Sequence edits in a minibinder designed against a Vespula phospholipase C-beta C-terminal domain-containing protein

The starting design is a 65-residue minibinder that lays its long second helix across helices of the target, a phospholipase C-beta C-terminal domain-containing protein from Vespula wasps. All structures and outcomes described here are computed predictions, and none has been measured.

Target sequence: MDAFVFSDKNSFSSDVGLSTLALAETSECSEMENREGVEGLSRGLPRSQSERLLAVCKVHMQQERELQEKYHESVFATVEKVMRTSQSNQLKTLKVLQERETADVMRKLQASRHGEVKQLAKVHKDKAELDRMKREVAKSTVEKGVNECTRLKKIYEKKRAELERQHEEVRQRLEEERANIKAALQAEYNSRCSKYESGELPLSPSGGTSMPESLSENTY

Starting binder sequence: DPDDPFEEEFTEAFDEAFPGITDDDLEEIEPYMSPDRRRYYRKRLRRLARWVLEYDDPIFRRILS

At one end of the interface, binder Phe18, Met33 and Tyr41 gather around target Tyr71. In the middle, binder Leu45, Leu48, Val52 and Leu53 cover a largely hydrophobic strip from target Val75 to Met83. Farther along, binder Asp56 hydrogen bonds to target Gln87 and Gln166, while binder Phe60 and Ile63 meet target Leu163. Each variant edits the binder and is compared with the parent sequence, the best design up to that point.

Tyr41Thr/Arg44Lys is predicted to weaken binding. Binder Tyr41 hydrogen bonds to target Gln68 and lies against Tyr71, His72 and Val75, whereas the short threonine reaches only Tyr71, to which it hydrogen bonds. Lys44 contacts target Val75 in place of His72, and the binder shifts, breaking its Arg37 salt bridge to target Glu64. Losing the broad aromatic ring is a plausible cause, though the edits are not separated.

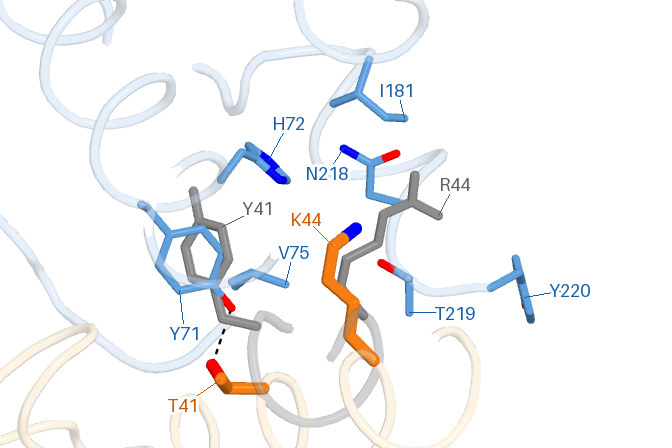
Tyr41Thr/Arg44Lys near target Tyr71, His72 and Val75, with old side chains gray, new ones orange and target residues blue. In every panel, a dashed line is a polar contact in that particular model; the text goes by what most predictions agree on, which may be fewer bonds.

Leu48Tyr/Tyr55Glu is predicted to improve binding. Binder Tyr48 keeps the leucine's contacts with target Phe76 and Val79 and adds a hydrogen bond to Glu177, as suits a ring with a polar tip at the edge of a hydrophobic patch. Glu55 gives up the old tyrosine's contacts with target Glu169 but forms a salt bridge with Arg173. The pose adjusts, bringing binder Val52 against target Leu174. Either edit may supply the gain, and both enter the parent sequence.

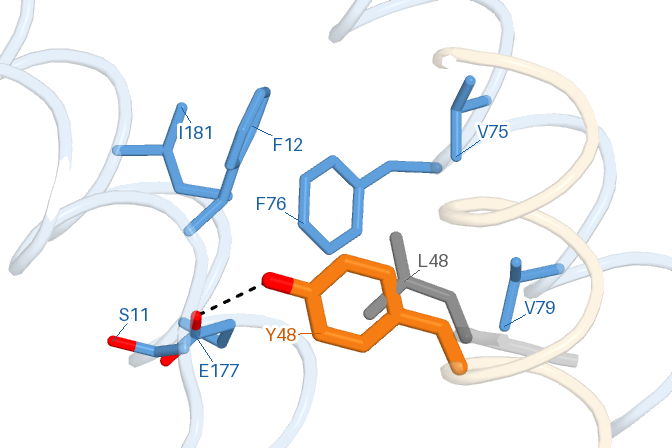
Leu48Tyr beside target Phe76, Val79 and Glu177.

Arg37Met/Val52Leu is predicted to impair binding severely. No reliable bound arrangement emerges, so the new contacts are unknown. In the parent, binder Arg37 pairs with target Glu64, and Val52 nestles among target Val79, Met83, Val170 and Leu174. Methionine cannot form the salt bridge, and the larger leucine may crowd an enclosed site.

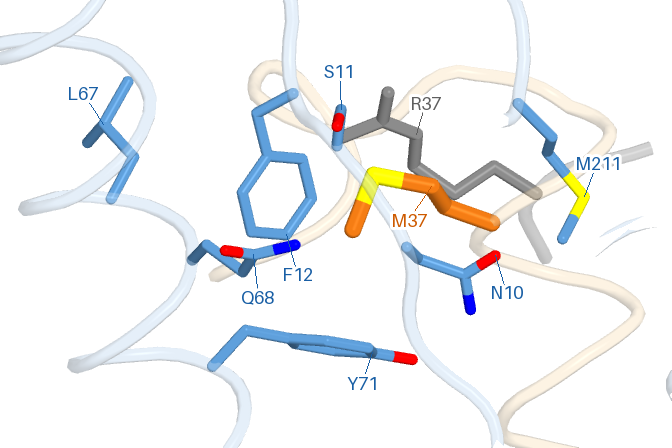
Arg37Met near target Leu67, Gln68 and Tyr71.

With Arg62His, predicted affinity is essentially unchanged. The binder's arginine forms a salt bridge with target Glu162, which the shorter, mostly neutral histidine only grazes. This charge pair appears dispensable, and the parent is retained.

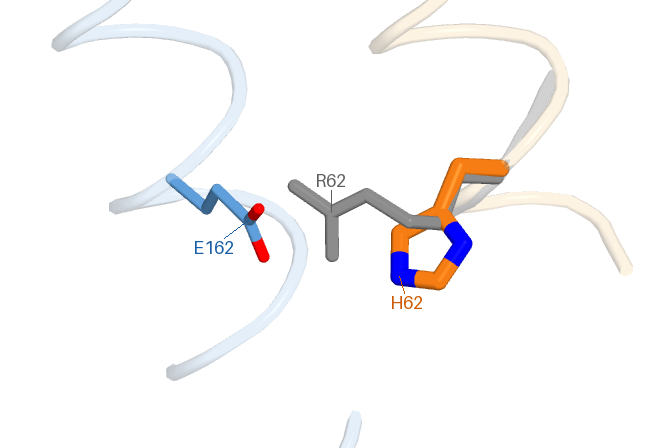
Arg62His beside target Glu162.

For Tyr48Arg, predicted affinity is much lower. The arginine makes a salt bridge with target Glu177 and still touches Val79, but leaves Phe76. As the pose moves, binder Tyr41 also loses target His72. Charge pairing apparently cannot replace hydrophobic coverage of this patch.

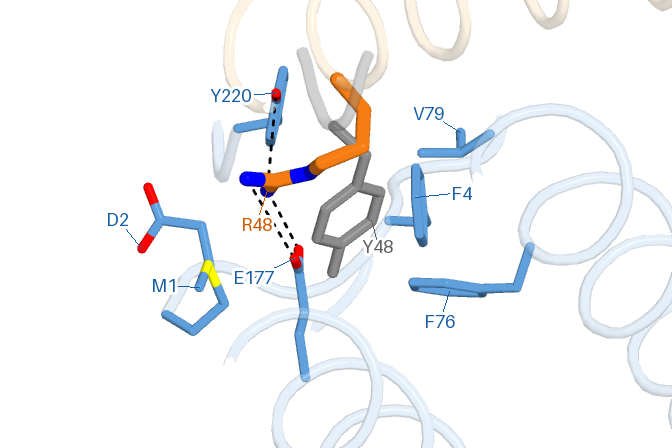
Tyr48Arg among target Phe76, Val79, Glu177 and Tyr220.

Tyr48Leu/Asp56Gln is predicted to be strongly damaging. Leu48 covers target Phe76 and Val79 but cannot hydrogen bond to Glu177. Gln56 keeps a hydrogen bond to target Gln87 and trades Gln166 for Ser86. The binder shifts, and its Val52 loses target Val79, Val170 and Leu174. This loosening of the hydrophobic center may explain the decline, which cannot be assigned to either edit alone.

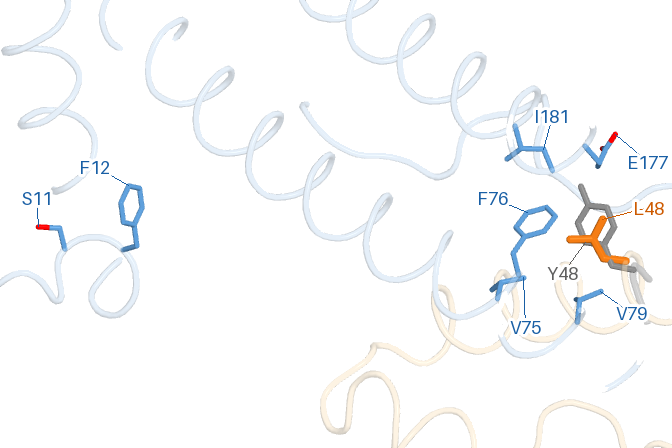
Tyr48Leu near target Phe76, Val79 and Glu177.

Tyr40Trp/Phe60Ile is predicted to weaken binding greatly, and the model cannot place the binder with confidence. In the parent, binder Tyr40 touches Leu215 in the target's tail, while Phe60 spans target Gln90, Thr93 and Leu163. Isoleucine may fill the latter site poorly, although the bulky tryptophan could also be responsible.

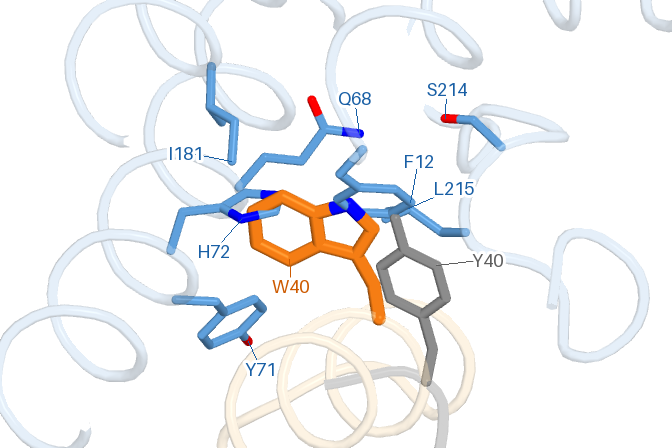
Tyr40Trp laid onto the parent's pose, near target Tyr71, His72 and Leu215.

Lys43Leu/Arg62Thr is predicted to be tolerated, with no clear gain. Binder Lys43 only brushes target Glu217, and neither new residue holds a lasting target contact. The salt bridge to target Glu162 again disappears without evident cost, so the parent stands.

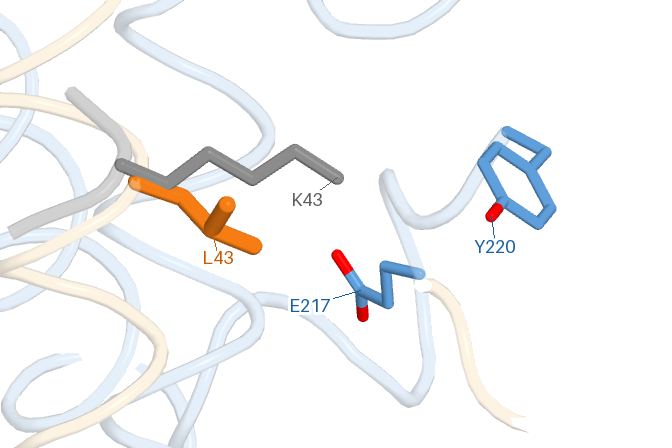
Lys43Leu near target Glu217 and Tyr220.

Arg37Glu leaves predicted affinity about the same and is not kept. The charge reversal removes the salt bridge to target Glu64, and the glutamate scarcely reaches Tyr71. Since the arginine is expendable here, Val52Leu becomes the likelier source of the earlier Arg37Met/Val52Leu result.

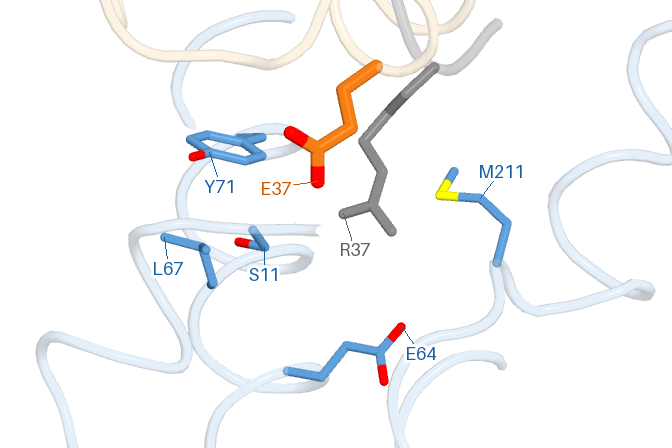
Arg37Glu near target Glu64, Leu67 and Tyr71.

Leu45Ala is predicted to strengthen binding. Alanine touches the same target residues as leucine, Val75 and Thr78, but the binder settles differently and its first helix gains contacts. Binder Glu9 hydrogen bonds to target Thr85, and binder Phe10 rests on target Thr78. Removing bulk probably allows this seating, outweighing losses such as the contact of binder Val52 with target Val79. Ala45 joins the parent sequence.

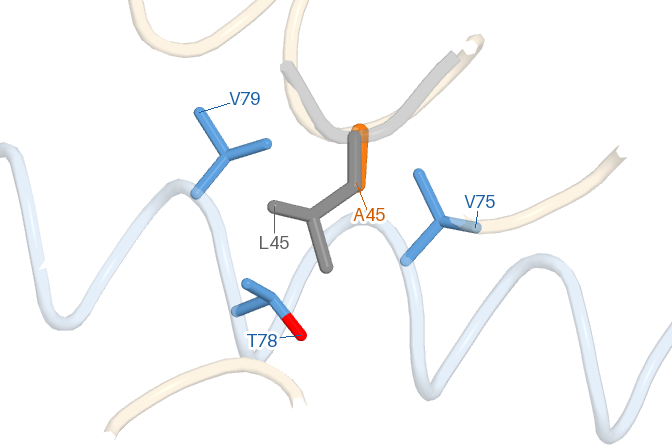
Leu45Ala facing target Val75, Thr78 and Val79.

Phe10Trp/Phe14Gln is predicted to impair binding. Both binder phenylalanines lie on target Thr78, with Phe10 also reaching Val82, and neither replacement maintains contact. The pose changes, and binder Glu9 and Ala13 lose target Thr85 and Thr78, respectively. A larger ring combined with a polar side chain seems to unseat the first helix, though their separate effects are unknown.

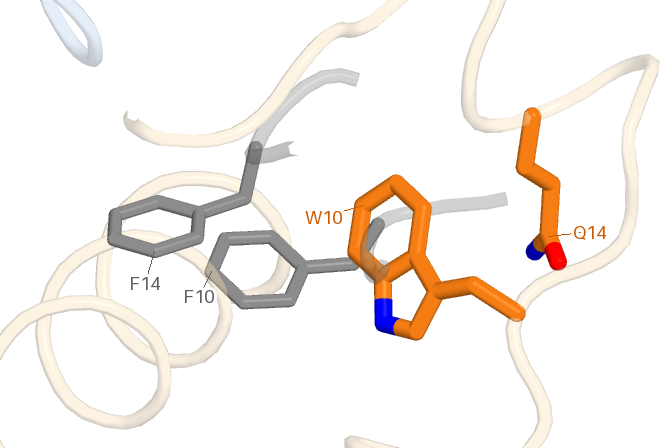
Phe10Trp/Phe14Gln with the old binder laid onto the new pose, where no target residue is near enough to be drawn.

Arg44Lys/Phe60Trp is predicted to be roughly neutral, and the parent is unchanged. Lys44 hydrogen bonds to target His72, which the arginine hardly touches. Trp60 occupies the phenylalanine's site against target Gln90, Thr93 and Leu163, suggesting room for a larger aromatic. The tolerance of lysine here also points toward Tyr41Thr as the harmful edit in the first variant.

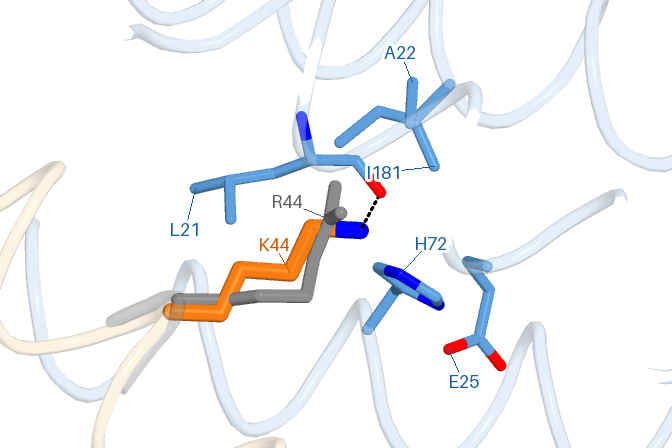
Arg44Lys near target His72 and Ile181, with the old binder laid onto the new pose.

With Glu9Ser/Ile59Ala, predicted affinity hardly moves, and neither edit is adopted. Serine loses the hydrogen bond to target Thr85, while Ala59 still contacts target Gln166 as isoleucine does. The Glu9 hydrogen bond is therefore unlikely to be the main benefit of Leu45Ala.

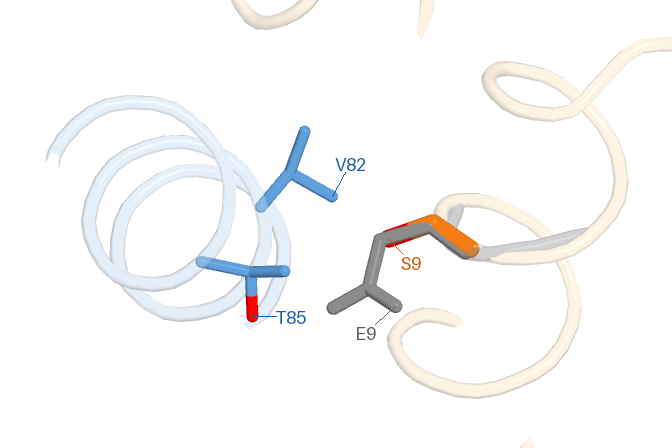
Glu9Ser near target Val82 and Thr85, with the old binder laid onto the new pose.

Arg44Met is predicted to be tolerated but offers no advantage over the parent. Methionine lies against target His72, Val75 and Thr219, engaging more surface than the arginine, while binder Tyr48 loses target Val75. These changes may offset one another.

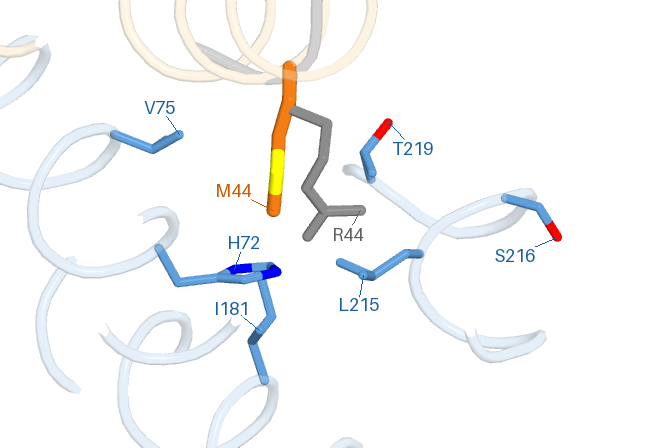
Arg44Met among target His72, Val75 and Thr219.

Tyr48Leu/Leu64Val has little effect on predicted affinity, so the parent stays. Leu48 loses target Val75 and the Glu177 hydrogen bond, but keeps Phe76 and Val79 and gains Leu174. Val64 rests on target Leu97, which the original leucine only skims. Unlike arginine, leucine preserves coverage of Phe76, and the hydrogen bond appears optional in this setting.

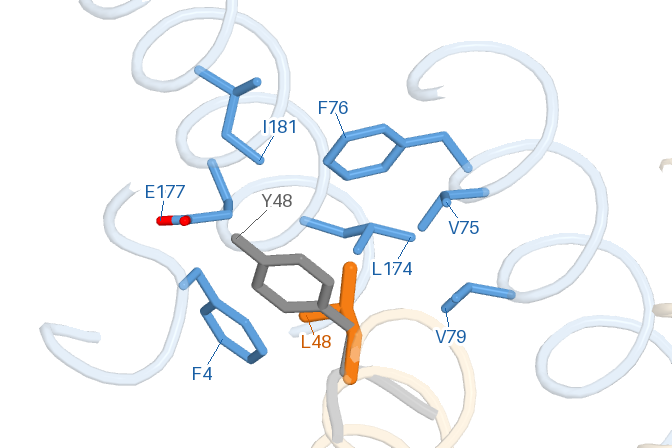
Tyr48Leu among target Phe76, Val79, Leu174 and Glu177.

Asp56Gln alone is predicted to be tolerated, without improving on the parent. Where aspartate hydrogen bonds to target Gln87 and Gln166, glutamine bonds to Ser86 and Gln87 and lies against Gln166. Both edits of the damaging Tyr48Leu/Asp56Gln pair are thus accepted in other settings. That result may reflect their combination or the Leu45 then present, and the contacts do not settle which.

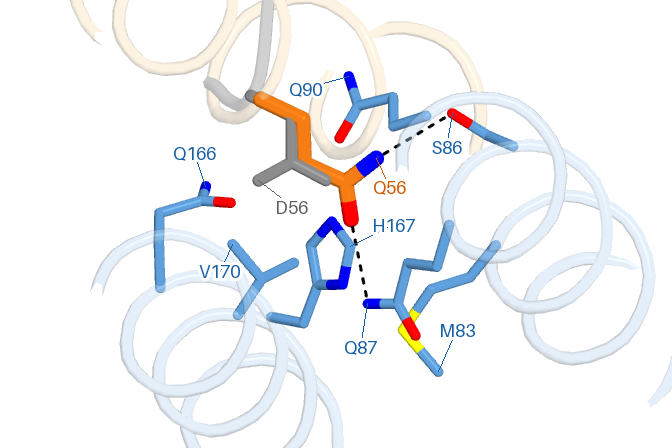
Asp56Gln among target Ser86, Gln87 and Gln166.

The best design overall carries Leu45Ala/Leu48Tyr/Tyr55Glu. Its predicted affinity is much higher than that of the starting design, and its interface is modelled with confidence.

Final binder sequence: DPDDPFEEEFTEAFDEAFPGITDDDLEEIEPYMSPDRRRYYRKRARRYARWVLEEDDPIFRRILS

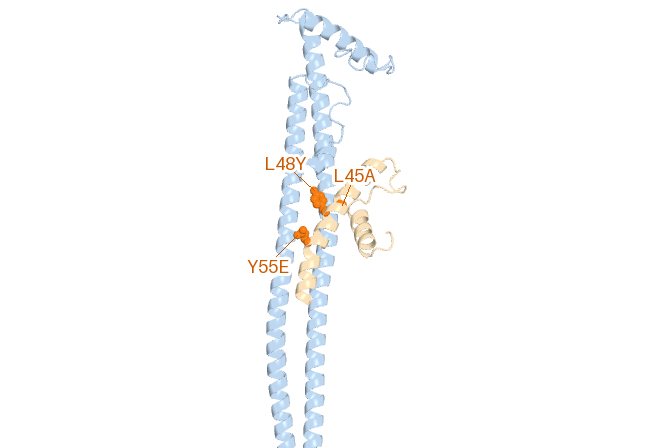
The final complex, with the target pale blue, the binder pale orange and side chains that differ from the start as orange spheres.

Against this target, the predictions favor a closely fitted hydrophobic center with polar edges. Binder position 45 does better with alanine than leucine against target Val75 and Thr78, with binder Phe10 and Phe14 packing alongside. Position 48 needs a side chain that covers target Phe76 and Val79, such as tyrosine or, in some settings, leucine. Valine at 52 fits against target Met83 and Val170. Aromatics appear to suit both flanks, with tyrosine at 41 on target Tyr71 and phenylalanine or tryptophan at 60 near target Leu163. Glutamate at 55 complements target Arg173, although its contribution is not isolated, and position 56 accepts aspartate or, in the final design, glutamine as a partner for target Gln87.

The predictions most clearly disfavor arginine at 48. On weaker evidence from paired edits, they also argue against enlarging binder Val52, removing the rings at 41 or 60, or replacing Phe10 and Phe14 together. Binder positions 9, 37, 43, 44, 59, 62 and 64 accept substitutions, and the peripheral salt bridges to target Glu64 and Glu162 appear to add little.